Stepwise mutation of a minibinder against ribosomal protein uL6

The target was bacterial large ribosomal subunit protein uL6: MSRIGKKPITVPGGVKVNLDPKKHRIDIEGPKGKLSYEYRPEVSVQWDESEKRIVCTIPEAQMKLGQMRAYWGTVRSRIQNMVTGVTDGYEKKLEIIGVGWNAQPQGKTLRLNIGYCHPVDLTPPPLVEFAVNGQLVTVQGPDKQAVGEFAAVIRSKRPPEPYNGKGIKYTDEIIIRKQGKVFGS

Starting binder: DEEEELLEDVEEAIEEYYGSKLSKKELKKLMKKVKRKKYKGYLEYYIRFELEGKERHITIFYDKKYN

Predicted structure:
């Protein structure tokens, strides 16, 4: 009755999948950690252990509804991200740009010395780690959203600015400075 | 208007760096995700999107002091 419109999710060796369809919960564990997700009950999730793949479906009658397709895509994408995260992990790299500015590990806390009269101390959420090498801060962990959010918090403490090039930027962030057109012209 | 012209510059920048990998339809969808913020002395346009399994970040500053 359901039509599969998206490709199954391939689960590599070394990853354990525990699926509870009654609670709409999937646990995925791999070398980089363990993640849990309570997915929308409108989406059916099946674990094919013999083929090592996870399949997400919705009833064919619901495929014409935009919101149902959105739930379907979100659930599949989230589970794919979990498999990738516990296998390969996610990372974000940030660069601290400023004379005399730095980051220092303080146990599990990241200390930023970034031009304020006091340090800025940030503690990562569970399963998120960081490493400091010179002016480079690497944030990593199995949870894509948690890694991205912590990296965004770090950047937010001194975002890049146009005048002197100082700030915390993603290493792959493209920064373009243009002369503004006359405002109000 | 002025904001429309600035958004065209943002679209051009995305196309310059990633245009060979994005269709025009995909690019127009991405433009809906552009965030802007006004600061004293400059404007910031920022977009975050995923392309080829990697998250991309583009920031464009428009500097009032140098108009």

All structures were computed, as was every judgement of whether a change strengthened, weakened or preserved binding; nothing was measured.

Step 1 made I58->Y and Y62->W in the binder's third strand, where I58 had rested on target I174 and Y62 on target K178. Predicted affinity afterwards stood below that of the baseline, the starting design, which was kept. Y58 reached both target I174 and I176, but W62 left K178 for K181. Binder I60 lost target I176, and the backbone of binder G41 lost its hydrogen bond to target Y163. The bulkier rings may have crowded the strand.

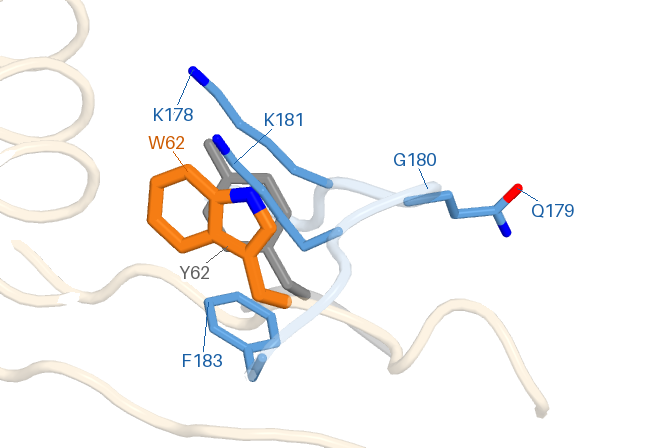
Y62->W near target K178, G180 and K181, with the old side chain gray, the new one orange and target residues blue. Each close-up shows one of several predicted models, with close polar atoms joined by dashes; the discussion ignores those that don't recur across predictions.

Step 2 combined G41->V, Y42->W, Y62->D and K65->L. Loop residue G41 had hydrogen-bonded to target Y163, Y42 in the second strand had lain against target P162 and Y163, and Y62 against K178. K65 had no lasting partner. The variant was predicted to engage the target far less tightly than the baseline and was dropped. No reliable bound structure emerged, so the cause could not be traced, though several interface positions had changed in size or charge at once.

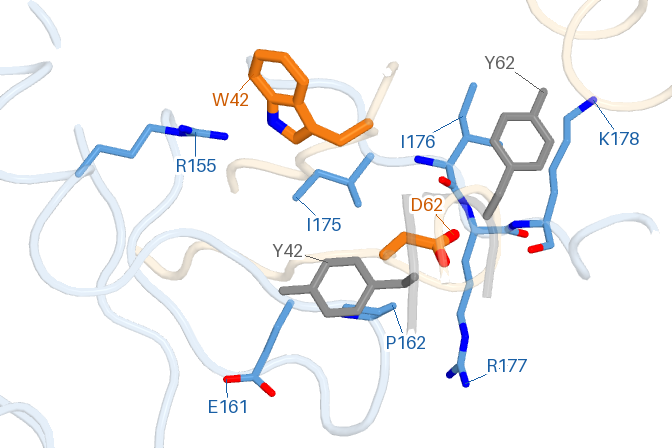
Y42->W and Y62->D, overlaid on the earlier design's pose, near target E161, P162 and K178.

Step 3 changed two loop residues, with K40->L and Y66->L. K40 had made no steady contact, while Y66 had touched target Q179. The pair left a weaker predicted binder and was discarded. L66 kept Q179, L40 met target E161, and binder Y17 and Y39 picked up target I176 and P159. However, the binder lost the E5 salt bridge to target K181, the G41 hydrogen bond and the F61 contact with target P160. These losses may have outweighed the gains.

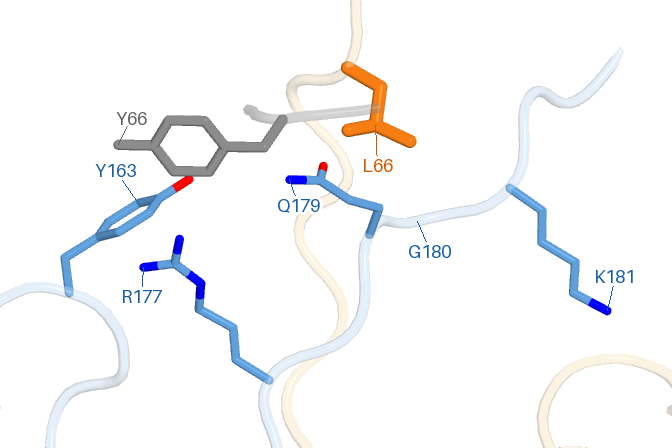
Y66->L near target R177, Q179 and G180.

Step 4 made E2->N and G41->A. E2, in the first helix, had only grazed target V182 and F183, and G41 had its backbone bond to target Y163. Predicted affinity was about level with the baseline, which stayed. N2 had no regular partner, while A41 preserved the bond and added packing against Y163. A methyl group apparently fitted there without offering a clear benefit.

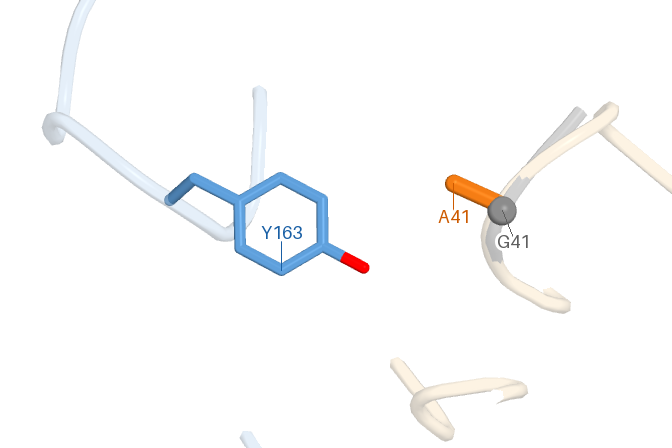
G41->A beside target Y163.

Step 5 introduced E50->R, E55->H, I58->L and Y66->I. The two strand glutamates had formed salt bridges, E50 with target K144 and E55 with target K92. I58 had touched target I174, and Y66 target Q179. In the prediction this binder held the target much less tightly, and it was set aside. R50 put a positive charge close to K144, and H55 gave up its bridge to lean on that same lysine. L58 retained I174, but I66 lost contact. Exchanging two attractive charge pairs for a repulsive one was the likeliest cause, although no mutation was tested alone.

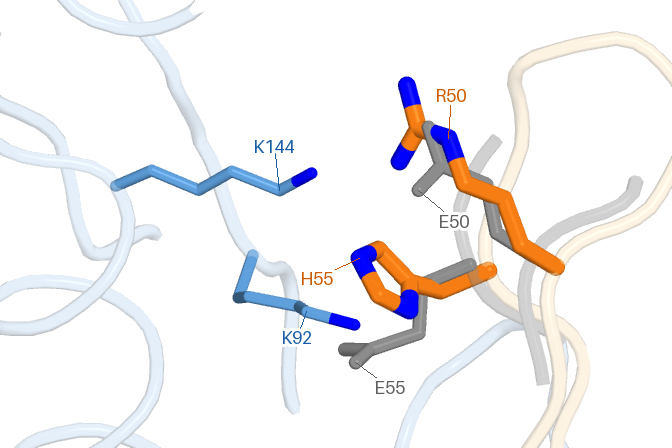
E55->H and E50->R near target K92 and K144.

Step 6 paired L30->I with Y62->F. L30, in the second helix, had no steady target contact, and Y62 had lain along target K178. The mutations produced a stronger predicted binder, which became the baseline. I30 also stayed clear of the target, and F62 kept K178. Binder Y17 gained target I176, while E5 lost its bridge to target K181. A ring without a hydroxyl may have suited the hydrocarbon stem of the lysine, or I30 may have improved the binder's own packing; the contacts did not separate these possibilities.

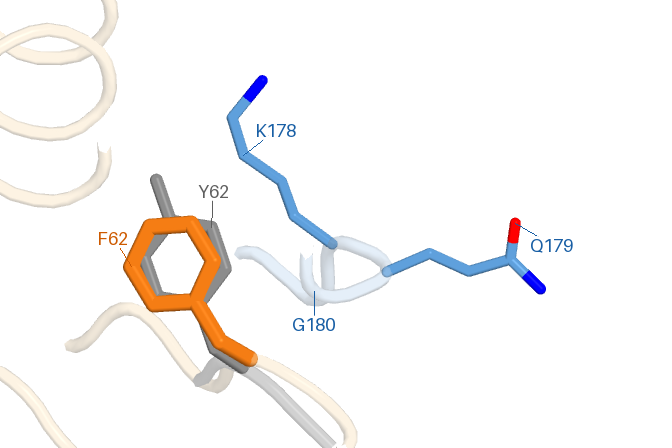
Y62->F near target K178, Q179 and G180.

Step 7 made D1->I, Y17->Q, F61->I and F62->H. D1 had no consistent partner. Y17, in the first helix, had covered target I174 and I176. F61 had packed against target P160, E161, P162 and I175 while its backbone paired with I176 and K178, and F62 had rested on K178. Computed affinity fell far below the baseline, so none of these was kept. I61 preserved the backbone bonds but packed only on P162, Q17 reached only I174, H62 stayed on K178, and I1 brushed target K181. Replacing three aromatic residues with smaller or more polar ones probably stripped away too much hydrophobic contact.

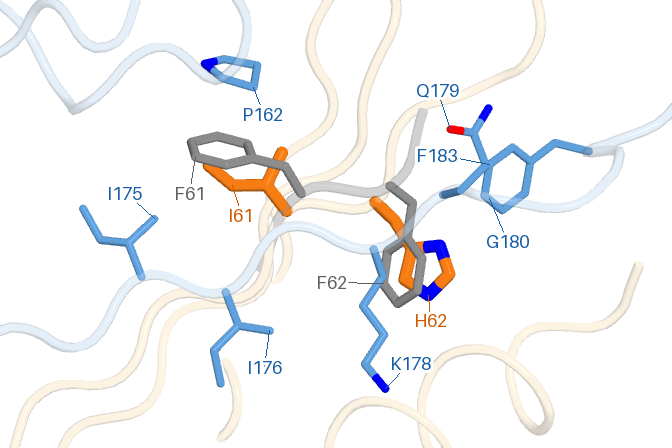
F61->I and F62->H near target P162, I175 and K178.

Step 8 combined Y46->F, T59->S, F61->I and F62->Y. Y46, in the second strand, had lain against target R155. T59 had hydrogen-bonded to target R155 and E173, and through its backbone to I174 and I176. F61 and F62 had the contacts just described. The variant was expected to engage the target less tightly and was dropped. S59 kept its bonds, F46 added target Y170, Y62 added G180, and binder E44 bridged to R155. But I61 packed only on the two prolines, and binder G41 and Y42 both lost target Y163. Weaker coverage of this target loop plausibly outweighed the additions.

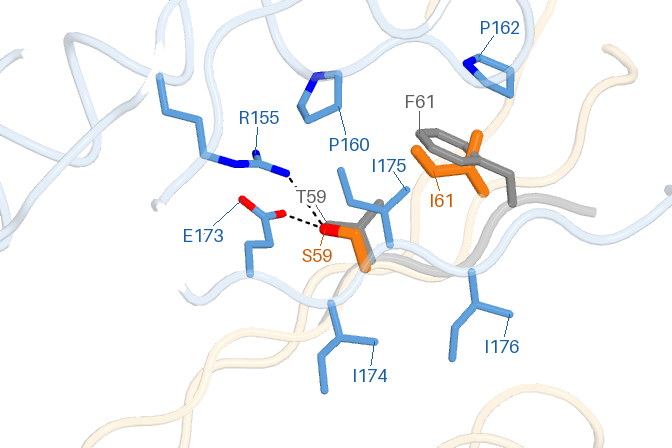
F61->I and T59->S near target R155, P160, P162 and E173.

Step 9 made H57->Y and I60->V in the third strand. H57 had hydrogen-bonded to target K92, packed on Y170 and E173, and paired through its backbone with I174. I60 had touched target I176. The result was a roughly equally good predicted binder, and the baseline was unchanged. Y57 kept the histidine's contacts and added target D172, while V60 touched I176 and K178. Both seemed conservative replacements, though opposing effects could have cancelled.

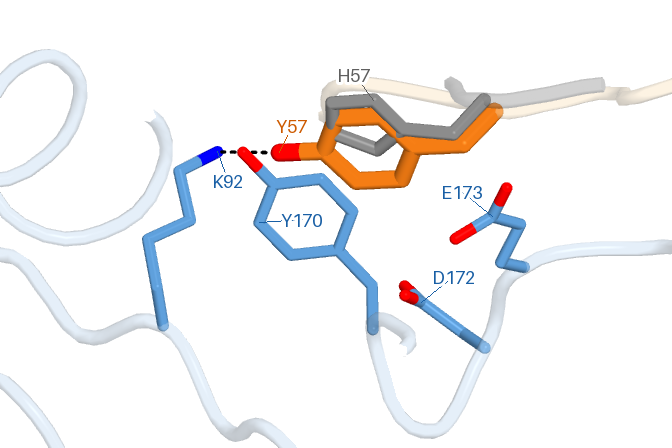
H57->Y among target K92, Y170, D172 and E173.

Step 10 introduced G41->D, L43->T, Y46->F and H57->Y. G41 had bonded to target Y163, L43 had no steady contact in this baseline, Y46 had packed on target R155, and H57 had sat among target K92, Y170 and E173. Predicted affinity stood above the baseline, and all four mutations were carried forward. D41 only skimmed Y163, T43 made no lasting contact, F46 kept R155, and Y57 again added D172. Binder D9 gained a salt bridge to target K178 and Y66 touched Q179, while E50 lost its bridge to K144 and D63 a backbone bond to G180. The new bridge and broader packing may have helped, but no single mutation could be credited.

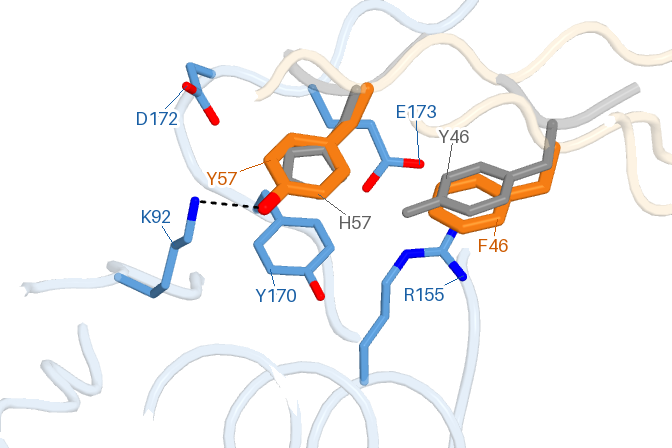
H57->Y and Y46->F near target K92, R155, Y170 and D172.

Step 11 made D9->E and Y45->M. D9, in the first helix, had both packed against target K178 and paired with its charge, whereas Y45 had no regular target contact. The variant was modelled to engage the target about as tightly as the baseline and was not adopted. E9 reproduced both interactions, M45 stayed off the target, and binder Y66 lost target Q179. The flexible lysine could apparently accommodate an acid of either length.

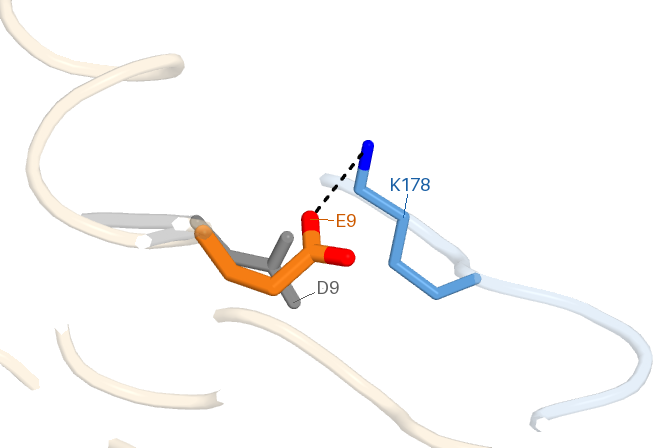
D9->E beside target K178.

Step 12 paired E5->F with T59->D. E5 had by then only brushed target K181, and T59 had hydrogen-bonded to both target R155 and E173. These changes left a weaker predicted binder and were discarded. F5 packed on target K181 and F183. D59 kept the backbone pairing and formed a salt bridge with R155, but also placed its negative charge next to E173, and binder F61 lost target R177. A neutral hydroxyl can serve two oppositely charged neighbours, whereas a carboxylate probably repelled one of them.

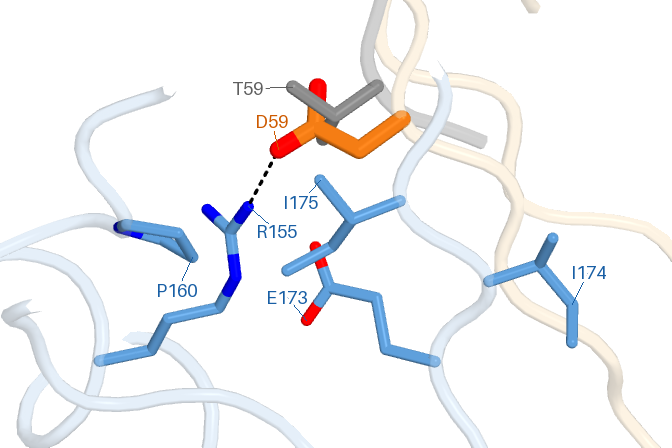
T59->D near target R155 and E173.

Step 13 made Y18->H and F46->L. Y18, in the first helix, had rested on target I174, and F46 on target R155. Computed affinity came out below the baseline, which was retained. H18 still touched I174, as did binder I58, but L46 barely reached R155 or E173. Losing a flat ring against the arginine, or putting a more polar one on the isoleucine, could each have explained the decline.

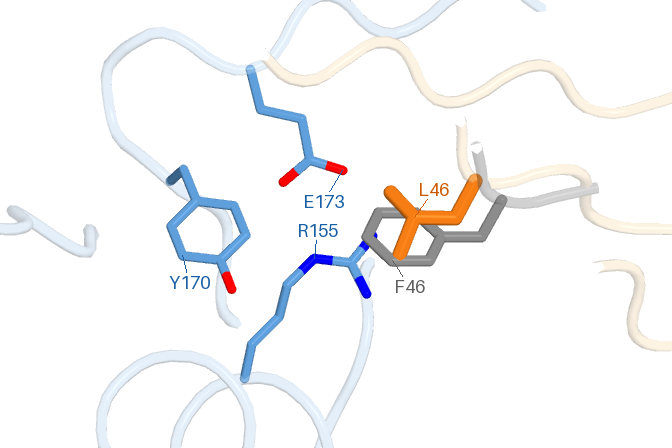
F46->L near target R155, Y170 and E173.

Step 14 introduced I60->L and F61->Y. I60 had touched target I176, and F61 had packed among target P160, E161, P162, I175 and R177. This binder was predicted to hold the target less tightly and was dropped. L60 added target K178, as did binder E12 through a salt bridge. Y61 traded packing on P160 for a hydrogen bond to its backbone. The contacts gave no clear explanation, though burying a hydroxyl can be costly and leucine favors strands less than isoleucine does.

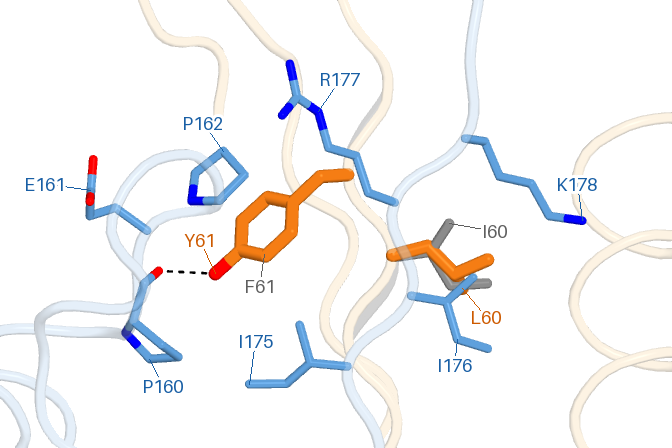
F61->Y and I60->L near target P160, P162, I176 and K178.

Step 15 made A13->G and T59->S. A13, in the first helix, had just grazed target I176, and T59 had bonded to target R155 and E173. The pair gave a weaker predicted binder, so the baseline stood. Both positions kept their contacts, while binder E44 gained a bridge to R155 and F61 lost target R177. The cost may have lain in the fold, since glycine tends to destabilize helices and serine supports strands less well than threonine.

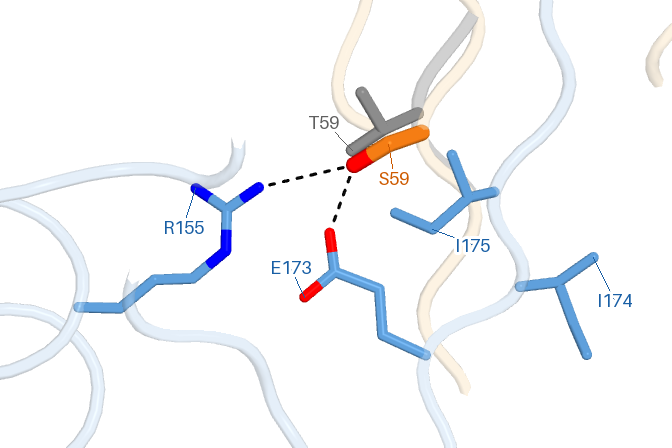
T59->S near target R155, E173 and I174.

Step 16 combined D41->E, Y42->I, E55->G and T59->V. D41 had skimmed target Y163, Y42 had packed on P162 and Y163, E55 had bridged to K92, and T59 had bonded to R155 and E173. Predicted affinity stood far below the baseline, and the variant was discarded. The complex could not be modelled with confidence, leaving no new contacts to read. Removing a ring, a charge and a hydroxyl together probably took away too many anchors.

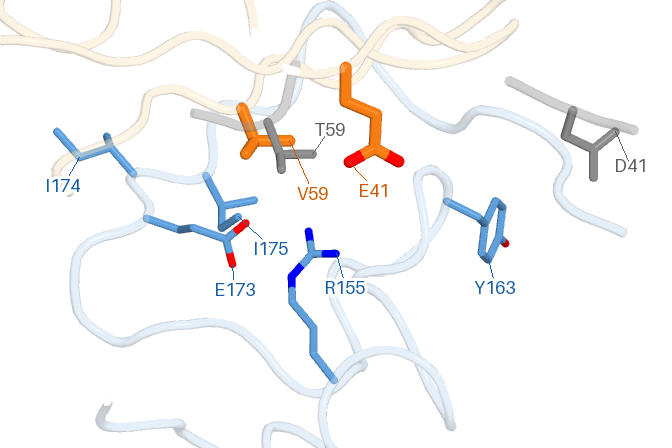
T59->V and D41->E near target R155, Y163 and E173.

The best design came from step 10 and carried L30->I, G41->D, L43->T, Y46->F, H57->Y and Y62->F. It was predicted to bind more strongly than the start, with a confidently modelled interface: DEEEELLEDVEEAIEEYYGSKLSKKELKKIMKKVKRKKYKDYTEYFIRFELEGKERYITIFFDKKYN

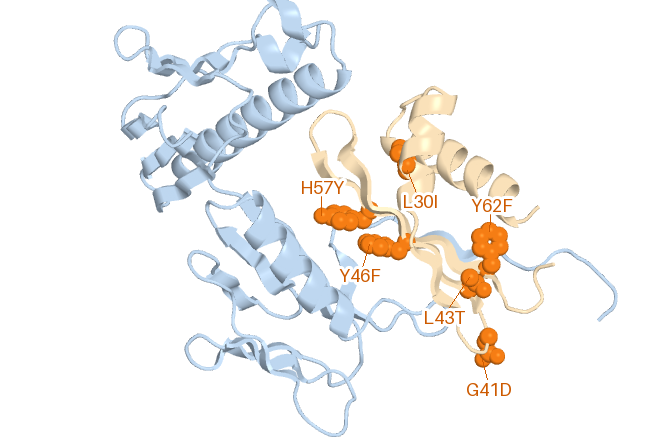
The final complex, with the target pale blue, the binder pale orange and side chains that differ from the start as orange spheres.

Overall, the predictions favored a binder strand that paired its backbone with target I174, I176 and K178 through positions 57, 59, 61 and 63. Along that strand they favored tyrosine or histidine at 57 beside target K92 and Y170, threonine at 59 between target R155 and E173, and isoleucine or valine at 60 on target I176. Phenylalanine was preferred at 61, against target P160 to P162 and I175, and at 62, on target K178.

Around the strand, the favored designs kept aromatic rings at binder 17 and 18 over target I174, at 42 on target P162 and Y163, and at 46 on target R155. They also placed acids at binder 9, 55 and 63, facing target K178, K92 and R177.

The predictions disfavored variants that put like charges beside target K144 or E173, shrank the interface rings, enlarged or added polarity to the phenylalanines at 61 and 62, or replaced T59. Because mutations always came in groups, each of these preferences remained an inference.